Q: The target is a nucleotidyltransferase domain-containing protein from Pseudomonadota: MTREAPHSEILAVLATLCERLPTTRWYGFGSFFNGRASFSDIDILAVSRDERESLDVRKALSELSSAWPIHLIVMTKDEAVETDFVARQGCRLLTGD

The starting nanobody, numbered sequentially, is: QVQLQESGGGLVQAGGSLRLSCAASGSISNFYMLGWYRQAPGKQRELVAAILSDGSTVYANSVKGRFTISRDNAANTVYLQMNSLKPEDTAVYYCNVRLFRTGGVDEYYWGQGTQVTVSS

Predicted complex (target, then binder):
């Protein structure tokens, strides 16, 4: 499976979500975004401003339909900083700034 | 659906120890984060300790060296060993479990909380 089709579909979905949730930052991680050979899933992290926004992000994403095996993870900025998740998982910013 | 039940809280004198347990009603083997949070009256809930999917552990600076998070996969249980307790550790402690879910948003569960009160 090539990365081109799922990559473009995911970016299109994220562009829509960024308009609805402008304070949320989106990252890719795992083998699809940082790997080389093959991948079995597509890992995406949403970092929200606070716990309230995290709930809104989760609700918005619960309606997401995808043909791809996407793992959607949501945490707050404080949680991401405290766990150093972005650095530990080698996350790449997909949207924003 | 996973349900979480904390236990082991109570009243303890400063300098004492407590061990919190969090029993999960189902498998937590596909976790990306297992954690203990606490919330003191009038304060925001804060992360105390976590185990990440790569097996690494993280601790809040205020508890580092005193608290130890661990888990027992066979029993689907997460623990928090709290030593050298201080009055500022007084809070409701919550277990949080975050599981990967293919083709969807992660599964995110909270326990009901267990009170820890440290007297001077």
């Amino acid at each position: 499976m090539t990365r081109e089709a799922p990559h473009s579909e995911i970016l299109a979905v994220l562009a829509t979500l960024c308009e609805r949730l402008p304070t949320t930052r989106w990252y890719g991680f795992g083998s699809f975004f940082n790997g080389r050979a093959s991948f079995s899933d597509i890992d995406i992290l949403a970092v929200s401003r606070d716990e309230r926004e995290s709930l809104d992000v989760r609700k918005a994403l619960s309606e997401l339909s995808s043909a791809w095996p996407i793992h959607l993870i949501v945490m707050t900025k404080d949680e991401a900083v405290e766990t150093d998740f972005v650095a530990r998982q080698g996350c790449r910013l997909l949207t924003g700034d | 659906q996973v349900q979480l039940q904390e236990s082991g809280g109570g009243l303890v004198q400063a300098g004492g120890s407590l061990r919190l347990s969090c029993a999960a009603s189902g498998s937590i083997s596909n976790f990306y984060m297992l954690g203990w949070y606490r919330q003191a009256p009038g304060k925001q809930r804060e992360l105390v300790a976590a185990i990440l999917s790569d097996g690494s552990t993280v601790y809040a600076n205020s508890v580092k060296g005193r608290f130890t998070i661990s888990r027992d996969n066979a029993a689907n249980t997460v623990y928090l060993q709290m030593n050298s307790l201080k009055p500022e550790d007084t809070a409701v402690y919550y277990c949080n479990v975050r599981l990967f879910r293919t083709g969807g948003v992660d599964e995110y569960y909270w326990g009901q909380g267990t009170q820890v009160t440290v007297s001077s």

All structures and binding outcomes here come from computation, not measurement.

The first candidate is R98->F. This CDR3 arginine forms a salt bridge with target E79, near target R58. What happens?

A: The modelled interaction gets much weaker, with no reliable pose. Phenylalanine cannot pair with E79, so that bridge is probably an important anchor.

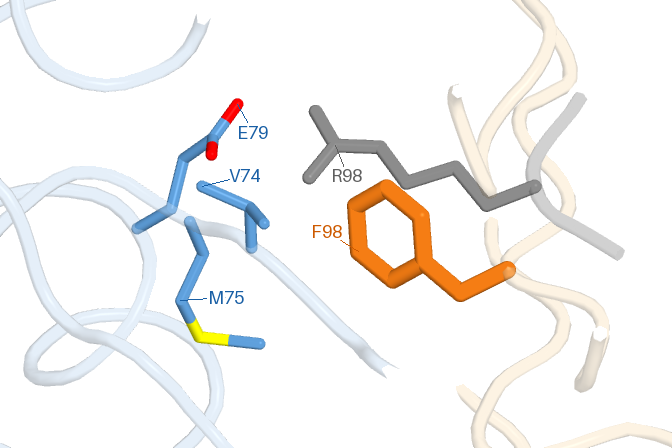
R98->F near target V74 and E79, with the old side chain gray, the new one orange and target residues blue. The close-ups each come from a single predicted structure, whose polar contacts are dashed; only those that persist from model to model count as bonds in the text.

Q: What about F100->L/R101->L? In CDR3, F100 rests against target H71 and I73, while R101 only grazes I70 and H71.

A: This candidate is predicted to bind worse. Both leucines keep the old contacts, which leaves the loss unexplained.

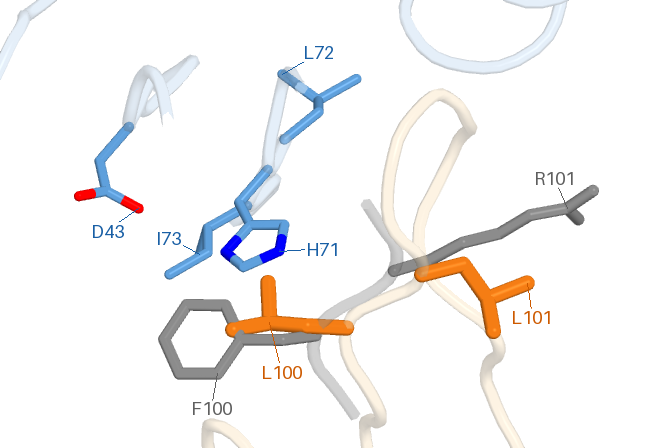
F100->L/R101->L beside target H71 and I73.

Q: Next is G104->V/D106->N. G104 makes backbone hydrogen bonds with target I70 and L72. D106 makes one with L72, touches I73 and forms a salt bridge with R58.

A: It is far less likely to bind, by the model, and finds no convincing placement. Valine might crowd the backbone pairing and asparagine removes a charge, but this candidate cannot separate those effects.

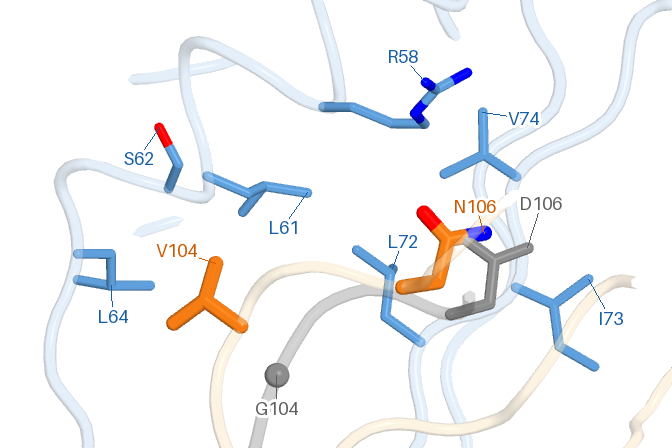
G104->V/D106->N near target R58, L72 and I73.

Q: And D106->E, lengthening the side chain that pairs with target R58?

A: The modelled interaction gets weaker. The salt bridge survives, but binder residues 104 and 106 lose their backbone bonds to target L72, and other packing slips. The extra length probably displaces the loop.

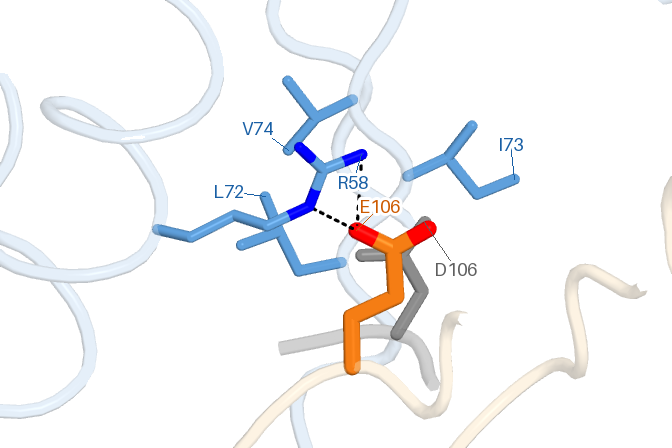
D106->E with target R58 and L72.

Q: How does Y32->L/T102->H fare? Y32, in CDR1, lies against target I73 and F85. T102, in CDR3, touches P69 and hydrogen-bonds to H71.

A: The pair is predicted to diminish binding sharply, leaving no dependable pose. Either the lost ring or the bulkier histidine could be responsible.

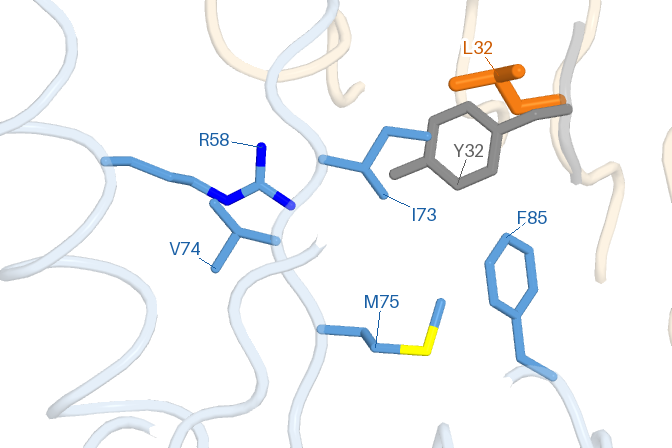
Y32->L, laid onto the parent's pose, near target I73 and F85.

Q: What does D106->N do alone, at the contact with target R58, L72 and I73?

A: It is predicted to bind far worse, again without a reliable pose, so the earlier collapse did not require G104->V. Losing the salt bridge probably contributes, though the contacts don't explain the severity.

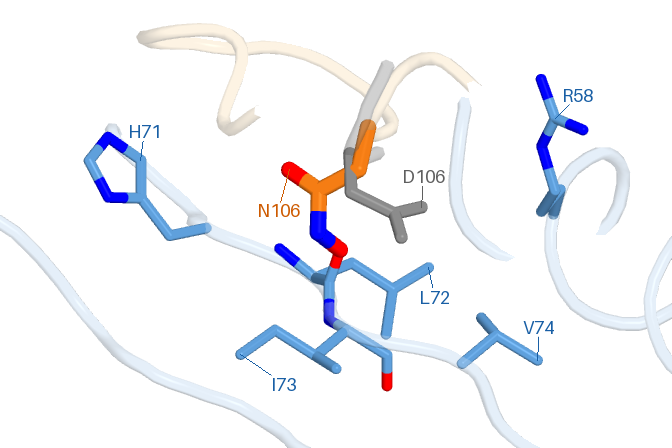
D106->N near target R58, L72 and I73.

Q: In CDR2, L52 sits against target T83. What about L52->T?

A: That candidate is less likely to bind, by the model. Threonine makes no lasting contact, probably because it is too short to reach T83.

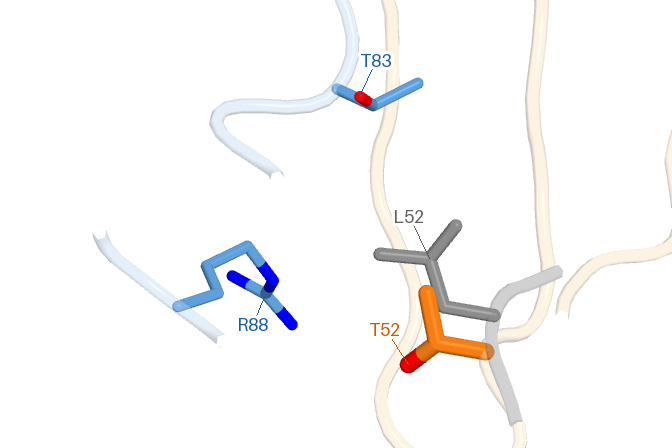
L52->T near target T83 and R88.

Q: Also in CDR2 is S56->P/Y59->D. S56 hydrogen-bonds to target R88, and Y59 has no consistent contact.

A: The modelled interaction gets stronger, and this becomes the parent sequence. P56 packs against R88, and D59 brushes target E82. Binder D54 gains a hydrogen bond to Q89, while Y32 trades target F85 for M75. Proline may steady the loop, but neither change can be credited alone.

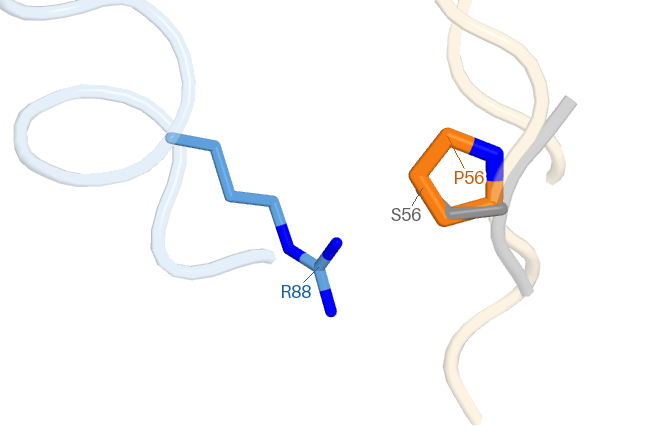
S56->P beside target R88.

Q: Now F100->L by itself, where the ring meets target H71 and I73?

A: Predicted binding is about the same, so the parent sequence stays. Leucine keeps both contacts, though the binder loses some with target V74 and M75. This hints that R101->L caused the earlier loss, but the parent was different then.

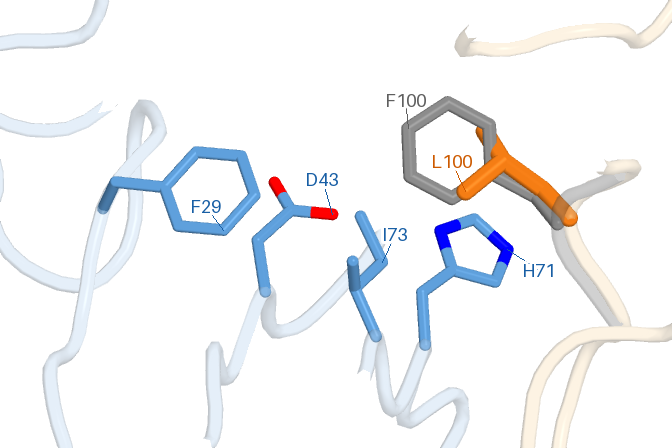
F100->L beside target H71 and I73.

Q: What about V58->A/D106->A? The binder's V58, in CDR2, touches target T83. D106 pairs with target R58, contacts L72 and I73, and now also bonds to the V74 backbone.

A: Together they are predicted to diminish binding. A58 still touches T83, and A106 keeps L72 and I73 but loses the salt bridge and V74 bond. Those losses may matter, though V58->A could contribute. A pose survives, so charge alone seems not to explain the asparagine result.

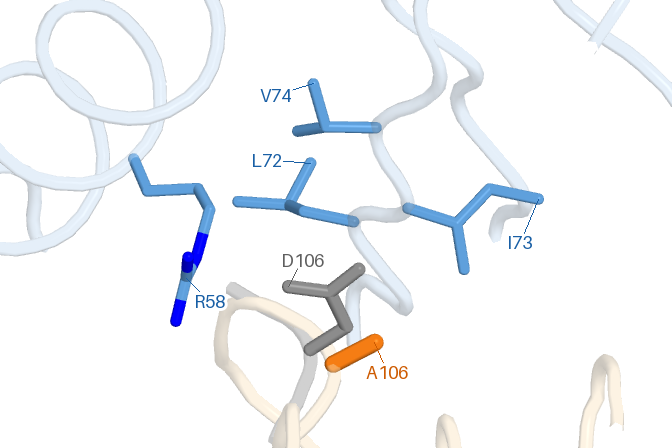
D106->A near target R58, L72 and V74.

Q: And R101->P/D106->L, replacing a glancing contact with target I70 and H71 along with that same aspartate?

A: The modelled interaction weakens. P101 packs against target L61 and L72, and L106 against R58 and L61. The loop appears to rearrange, with nonpolar contacts failing to replace D106's salt bridge and hydrogen bonds.

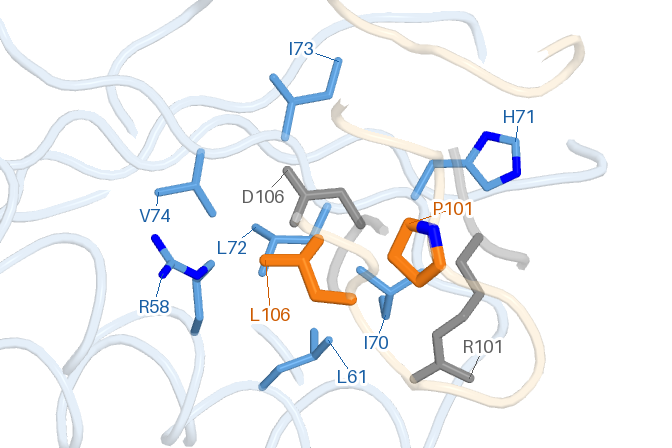
R101->P/D106->L near target R58, L61 and L72.

Q: Next is Y32->W. The tyrosine currently touches target I73 and M75 and hydrogen-bonds to the V74 backbone.

A: This is predicted to boost binding and is carried forward. Tryptophan reaches I73, M75 and F85 together. Its broader ring probably covers this hydrophobic patch well enough to outweigh the V74 bonds lost from binder positions 32 and 106.

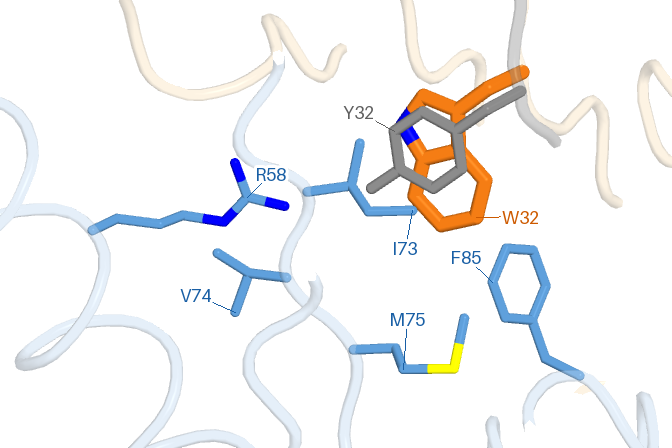
Y32->W among target I73, M75 and F85.

Q: Y108, in CDR3, lies against target R58. What does Y108->Q do?

A: The modelled interaction is essentially unchanged, and the parent sequence is kept. Glutamine hardly reaches R58, suggesting the ring's packing adds little.

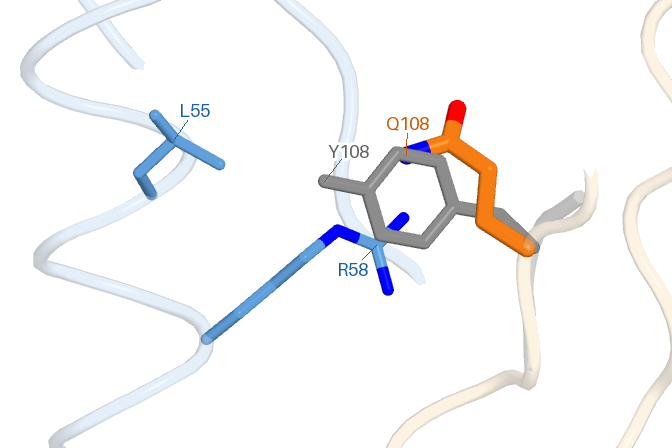
Y108->Q near target L55 and R58.

Q: How about L52->Q/D54->E? L52 touches target T83, while D54 has a salt bridge with R88 and a hydrogen bond to Q89.

A: The candidate is much less likely to bind, by the model, and has no trustworthy pose. Added polarity at 52 or added length at 54 could each spoil CDR2's fit.

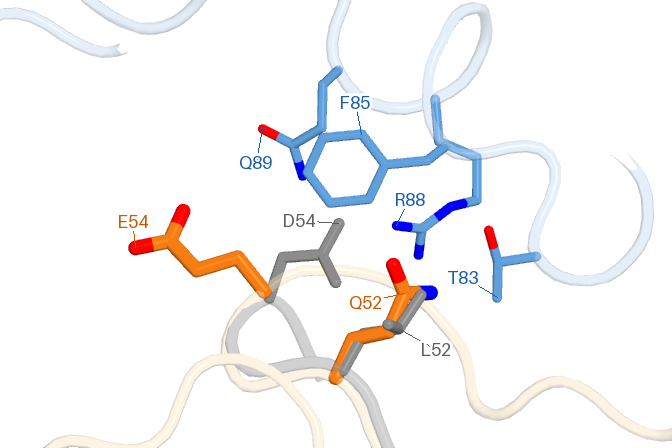
L52->Q/D54->E, laid onto the parent's pose, near target T83, R88 and Q89.

Q: And R101->K/Y108->R? R101 skims target I70 and H71, and Y108 rests on R58.

A: It is predicted to bind better and becomes the parent sequence. K101 remains peripheral. R108 still packs against R58 despite their like charges, and forms a salt bridge with target E51 as binder R45 loses its own. D106 regains its V74 bond. The new bridge is a plausible cause, though the lysine may contribute.

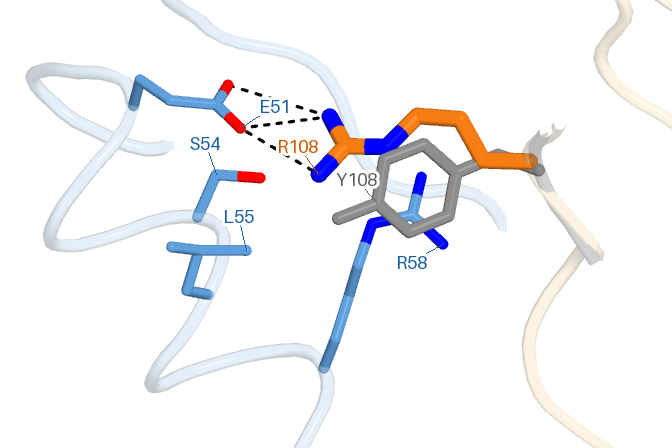
Y108->R near target E51 and R58.

Q: What about W32->F, where tryptophan covers target I73, M75 and F85?

A: The modelled interaction gets weaker. Phenylalanine keeps only I73, although binder M33 picks up M75 and V105 picks up L72. The smaller ring apparently cannot span the patch.

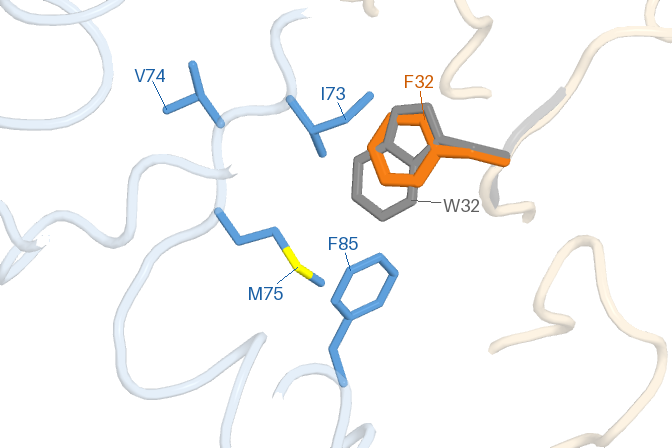
W32->F near target I73, M75 and F85.

Q: Which design is best overall?

A: The one carrying Y32->W/S56->P/Y59->D/R101->K/Y108->R, which is predicted to bind far better than the start: QVQLQESGGGLVQAGGSLRLSCAASGSISNFWMLGWYRQAPGKQRELVAAILSDGPTVDANSVKGRFTISRDNAANTVYLQMNSLKPEDTAVYYCNVRLFKTGGVDERYWGQGTQVTVSS

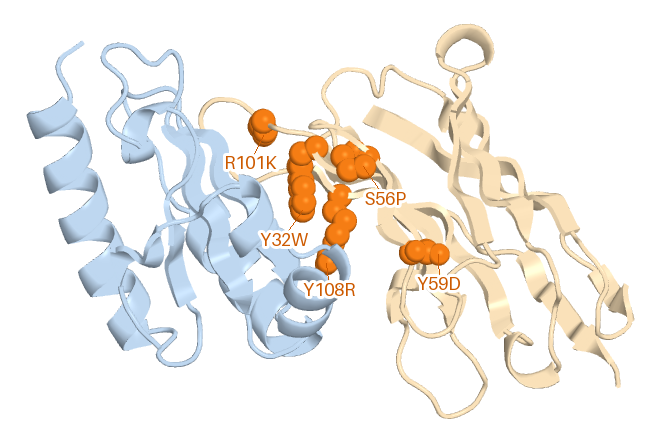
The final complex, with the target pale blue, the binder pale orange and the changed side chains as orange spheres.

Q: What does this target want from a binder?

A: The predictions favor a CDR3 that pairs backbone to backbone with target I70 and L72, through G103, G104 and D106. Around that, they favor arginine at binder position 98 for target E79, aspartate at 106 for target R58, and tryptophan at 32 across I73, M75 and F85. Binder position 100 accepts phenylalanine or leucine.

In CDR2, they favor L52 against target T83, with D54 bonding to Q89. P56 against R88 and R108 against E51 look useful, though each arrived with a second change.

They argue against phenylalanine at 98, threonine at 52, a smaller ring at 32, and replacing D106, even with its close relatives glutamate and asparagine.